# Fitting a nanobody to an acidic, partly hydrophobic surface

How can a binder cover exposed hydrocarbon while satisfying the charges beside it? This site on Sporulation initiation phosphotransferase F protein, from the TACK group, poses that problem: its helices mix leucine, methionine and aromatic rings with aspartate and glutamate. All structures and binding outcomes here are computed rather than measured, and may be mistaken.

Target: MEKTIKILLVDDDSDYLEVTQLMLMDEGYDVIPATNGEDGVVKYKDSKPDIVFLDIKMPGIDGYETFFRIKKIDSDARVVFASSYALENEKYKKTKDMNLCGIINKPAEFDEYEKMIKKFAKNS

Starting nanobody: EVQLVESGGGLVQPGGSLRLSCAASGFTFSSYTMAWYRQAPGKGRELVAGISRFGTTGYADSVKGRFTISRDNAKNTLYLQMNSLRPEDTAVYYCAAIKLYRRSGSADYHWGQGTLVTVSS

Numbering runs sequentially along each chain, with no antibody scheme. Every mutation is in the binder.

## Round 1

Would R102→T bind less well than the starting design?

Result: Yes, predicted binding is weaker. In CDR3, R102 forms salt bridges with target E27, D111 and E114, and meets F110 through packing and a backbone hydrogen bond. Threonine yields no reliable pose, probably because it lacks the charge and reach to engage that acidic cluster. Arginine stays.

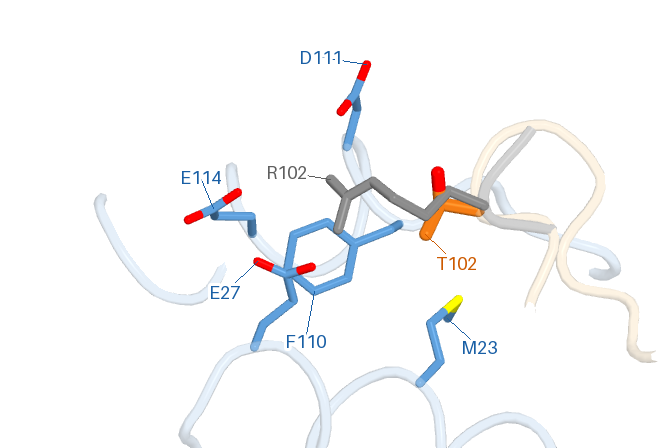
R102→T, with the old side chain gray, the new one orange, and target M23, E27, F110, D111 and E114 blue. Throughout, dashed lines are the polar contacts of just the one model drawn; the description keeps to bonds found in a majority of the models.

## Round 2

How do S52→T and R53→H together affect recognition?

Result: Predicted recognition suffers, so both are dropped. In CDR2, S52 grazes target M25 and D26, while R53 forms a salt bridge with D26. The variant cannot be placed confidently. Crowding at 52 or the changed side chain at 53 could be responsible.

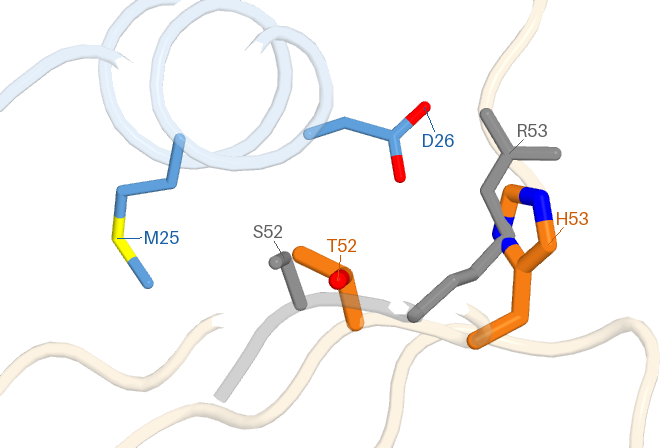
S52→T and R53→H beside target M25 and D26.

## Round 3

F54→N with L100→A: keep, cut or indifferent?

Result: Indifferent; predicted binding is flat, and neither is retained. CDR2 position 54 only brushes target D26 either way. In CDR3, L100 rests against target L22, M23 and D26, whereas alanine reaches only M23.

Elsewhere, binder S52 gains packing with target M25, and binder R103 with target P107 and E109. These gains may offset the losses, which also include binder T56's contact with target G28 and binder R102's bridge to target E114.

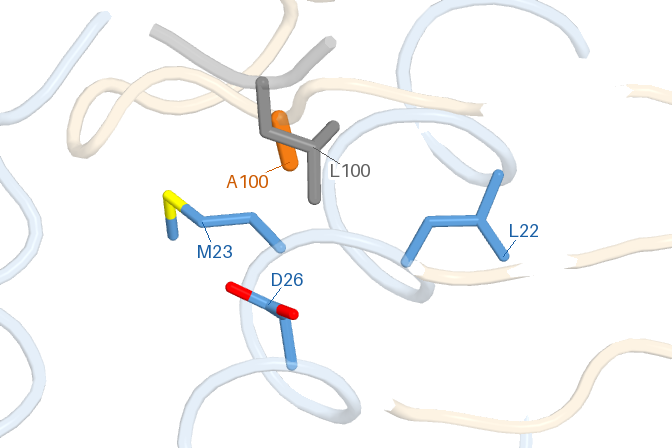
L100→A beside target L22, M23 and D26.

## Round 4

True or false: R53→S changes binding very little.

Result: True, as modelled. Serine reduces the salt bridge with target D26 to a glancing contact, the pose shifts, and binder Y109 loses its hydrogen bond to target E18. The bridge appears dispensable here, though the contacts reveal no compensation. R53 stays.

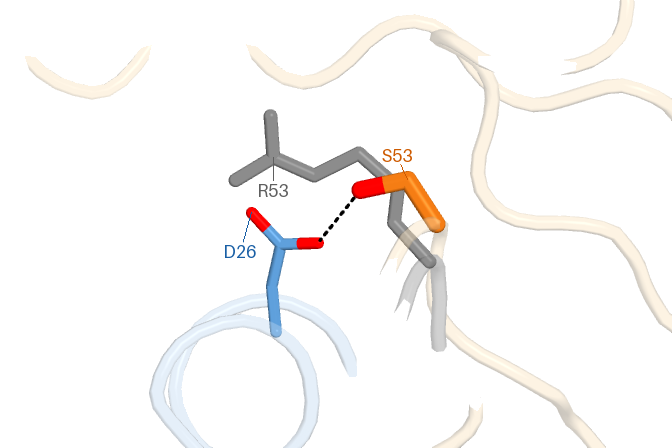
R53→S beside target D26.

## Round 5

Where does L100→D land relative to the best design so far?

Result: Below it in predicted binding. Leucine's packing against target L22, M23 and D26 gives way to an uncertain pose. A carboxylate is probably costly to bury beside hydrophobic groups and another acid. Leucine stays.

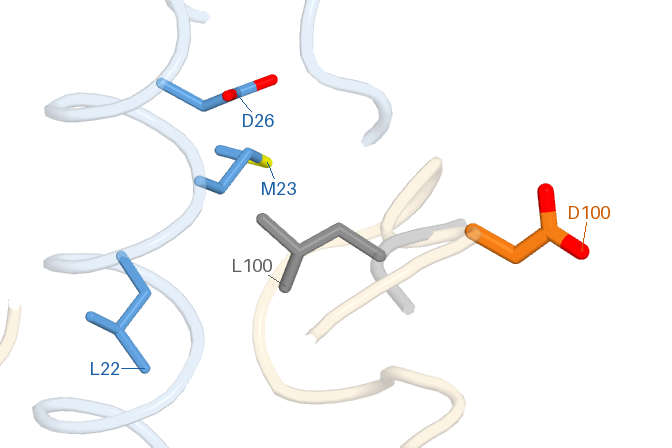
L100→D beside target L22, M23 and D26.

## Round 6

Would Y109→T bind less well than the best design so far?

Result: Yes, it is expected to, and is dropped. This CDR3 tyrosine hydrogen-bonds to target E18, while threonine gives no dependable pose. Its hydroxyl presumably lies too near the backbone to substitute.

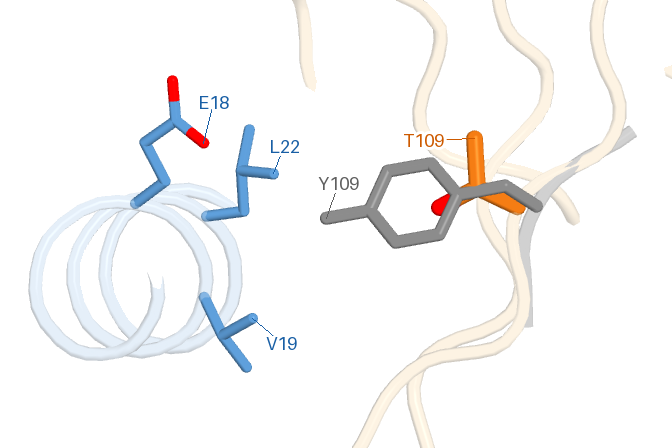
Y109→T beside target E18, V19 and L22.

## Round 7

What does A107→H do to recognition?

Result: Modelled recognition worsens. A107, in CDR3, sits against target V19, and histidine leaves the pose unresolved. A space suited to a methyl group may not admit a ring. Alanine stays.

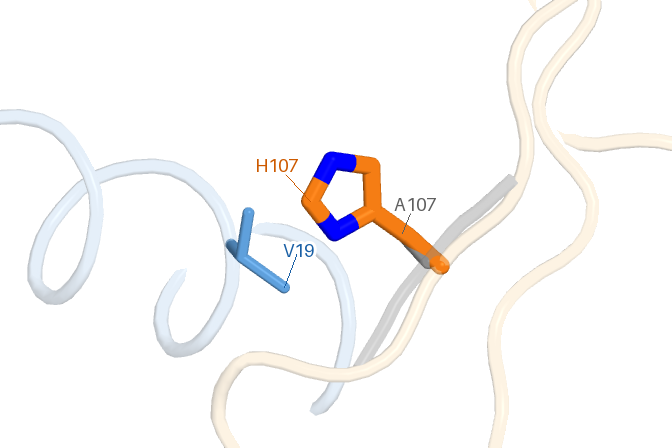
A107→H beside target V19.

## Round 8

What is the call on L100→I: keep, cut or indifferent?

Result: Cut; predicted binding worsens. Leucine fits against target L22, M23 and D26, but its isomer finds no convincing pose. Since alanine is tolerated in round 3, branching next to the backbone may be more troublesome than reduced packing.

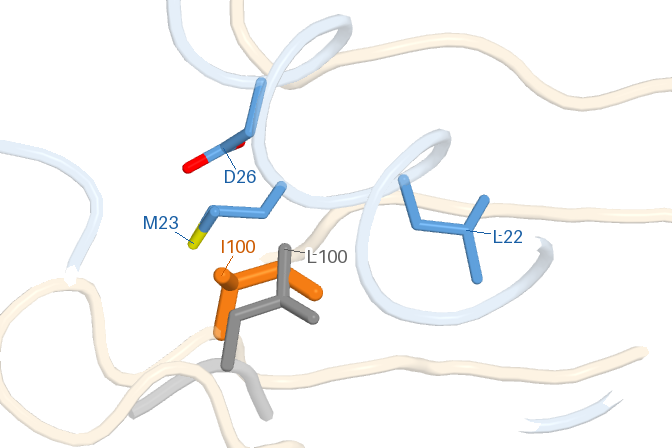
L100→I beside target L22, M23 and D26.

## Round 9

True or false: T56→S with G58→S changes binding very little.

Result: False; predicted binding improves, and both CDR2 mutations carry forward. Position 56 keeps its packing with target M25 but releases G28. Where glycine skims M25, S58 packs against it and hydrogen-bonds to target Q21. Binder S52 also settles against target D26. The added hydroxyl plausibly helps, but neither mutation is tested alone.

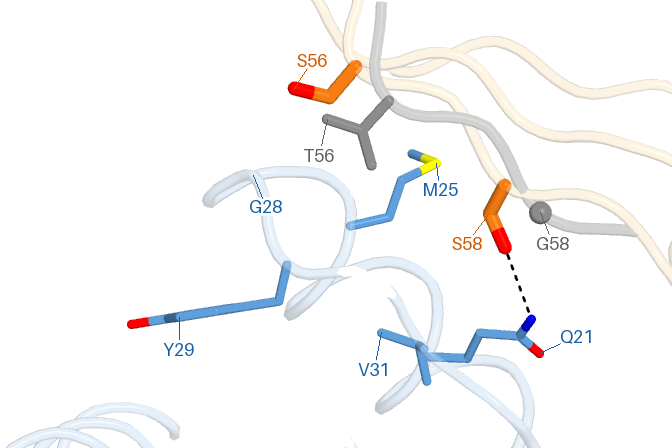
T56→S and G58→S beside target Q21, M25, G28, Y29 and V31.

## Round 10

Where does S56→P stand against the best design so far?

Result: On par, by prediction. Proline trades packing with target M25 for G28, and binder S52 gains a hydrogen bond to target D26. The exchange seems even, and S56 stays.

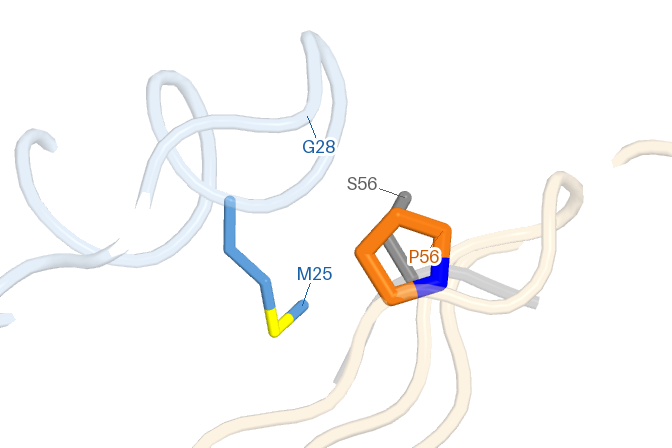
S56→P beside target M25 and G28.

## Round 11

Would Y109→V bind less well than the best design so far?

Result: Yes, predicted binding is far weaker. Tyrosine now only grazes target E18, V19 and L22, yet valine leaves no trustworthy pose. Such light contacts do not explain so large a loss; the ring may help support CDR3. Tyrosine stays.

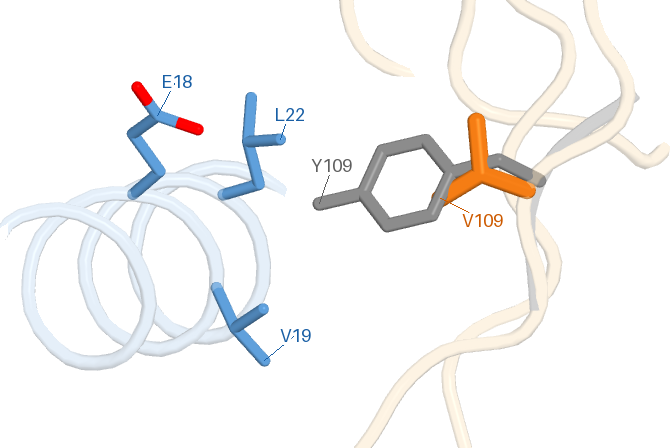
Y109→V beside target E18, V19 and L22.

## Round 12

How does Y109→W affect recognition?

Result: Computed recognition declines, so it is dropped. Tryptophan packs against target V19 and L22, which tyrosine merely brushes, so more contact need not be better. Tyrosine's shape and its hydroxyl near target E18 may matter more.

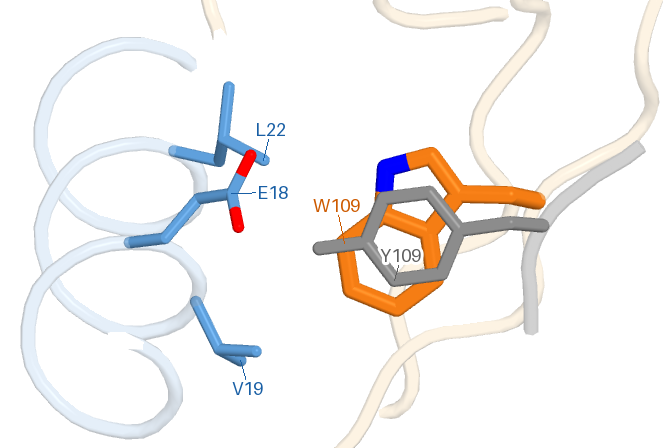
Y109→W beside target E18, V19 and L22.

## Round 13

S52→K: keep, cut or indifferent?

Result: Cut; predicted binding falls sharply. Serine lies against target D26, and lysine cannot be placed reliably. Although its charge complements aspartate, the long chain probably lacks room.

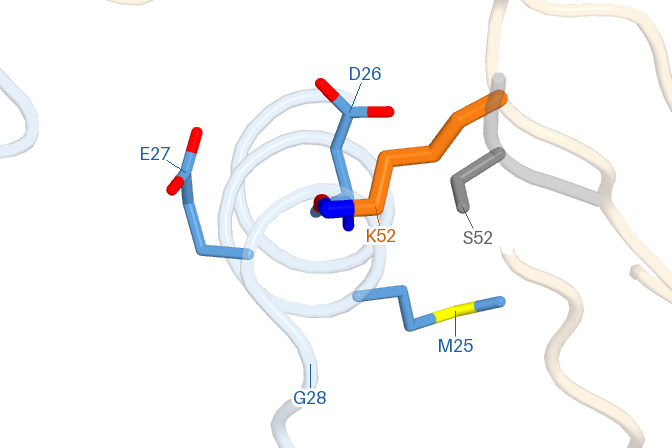
S52→K beside target M25, D26, E27 and G28.

## Round 14

True or false: G105→V makes little difference to binding.

Result: False; modelled binding strengthens, and valine carries forward. This CDR3 glycine scarcely reaches target V19, M23 and A108. Valine packs against target Y16, T20, E109 and F110, probably burying nonpolar surface that glycine leaves uncovered.

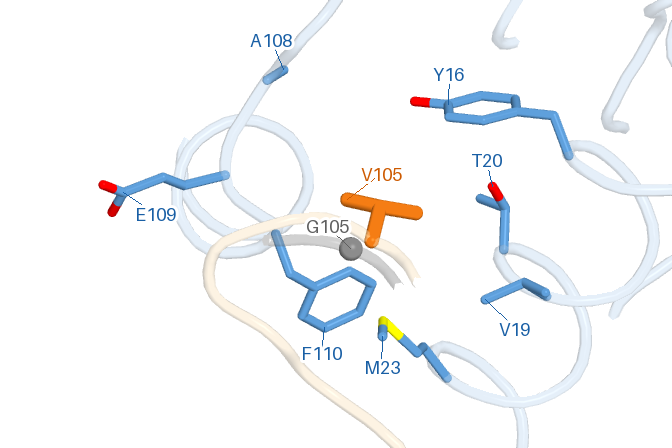
G105→V beside target Y16, V19, T20, M23, A108, E109 and F110.

## Round 15

Where does S52→G land relative to the best design so far?

Result: Above it in predicted binding, so glycine is kept. Serine's packing with target D26 fades to light contact with M25 and D26, and binder S58 loses its packing with M25. However, neighbouring binder R53 gains a backbone hydrogen bond and packing with D26, plus a salt bridge to target E27. Removing a side chain apparently lets this part of CDR2 sit closer.

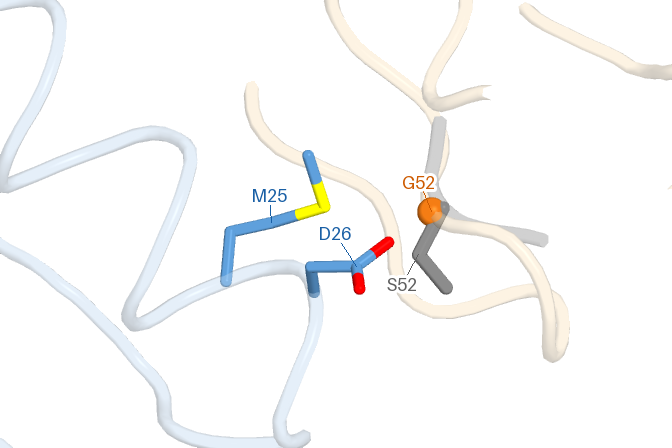
S52→G beside target M25 and D26.

## Round 16

Would S58→N with V105→L bind less well than the best design so far?

Result: No, it is predicted to bind about as well, and neither mutation is retained. S58 now only skims target M25; asparagine packs there and hydrogen-bonds to target Q21 and the V31 backbone. Leucine keeps valine's contacts with target Y16 and F110 but swaps T20 and E109 for M23 and Y113. Binder R102 also gains packing with M23. The added contacts bring no clear advantage, perhaps because burying polar groups has its own cost.

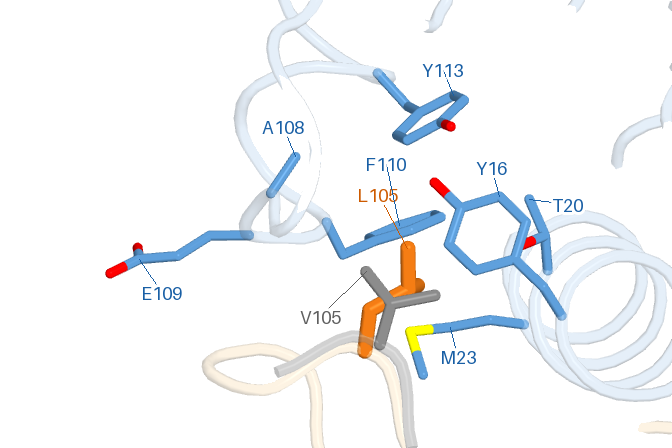
V105→L beside target Y16, T20, M23, A108, E109, F110 and Y113.

## What the target wants

The best design overall comes from round 15 and carries S52→G, T56→S, G58→S and G105→V. It is predicted to bind far better than the start, with a confidently modelled interface.

Final nanobody: EVQLVESGGGLVQPGGSLRLSCAASGFTFSSYTMAWYRQAPGKGRELVAGIGRFGSTSYADSVKGRFTISRDNAKNTLYLQMNSLRPEDTAVYYCAAIKLYRRSVSADYHWGQGTLVTVSS

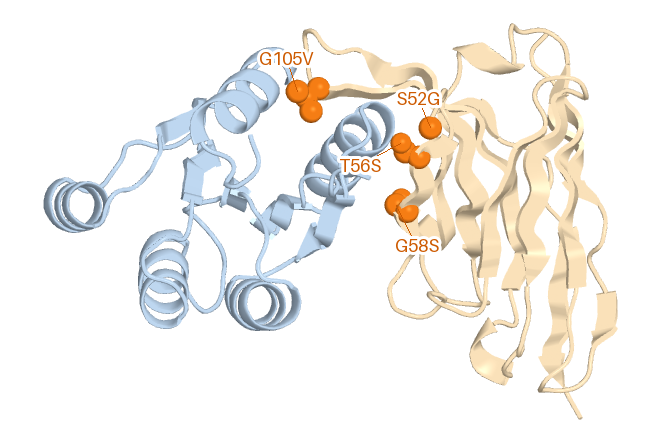
The final complex, with the target pale blue, the binder pale orange and side chains that differ from the start as orange spheres.

In CDR3, the predictions favor arginine at 102 for target E27, D111 and E114, and a medium hydrophobic side chain at 105 for target Y16 and F110. Leucine at 100 covers target L22 and M23, alanine at 107 fits target V19, and tyrosine at 109 hydrogen-bonds to target E18 in the final model. Binder T33, Y37 and R103 add polar contacts with target D26, E18 and E109 respectively, though no round tests them.

In CDR2, the predictions favor glycine at 52, with R53 engaging target D26 and E27. Positions 56 and 58 suit serine but appear to tolerate alternatives.

The predictions argue against bulk at 52 or 107, aspartate or isoleucine at 100, a short neutral residue at 102, and replacing tyrosine at 109, even with a larger aromatic ring.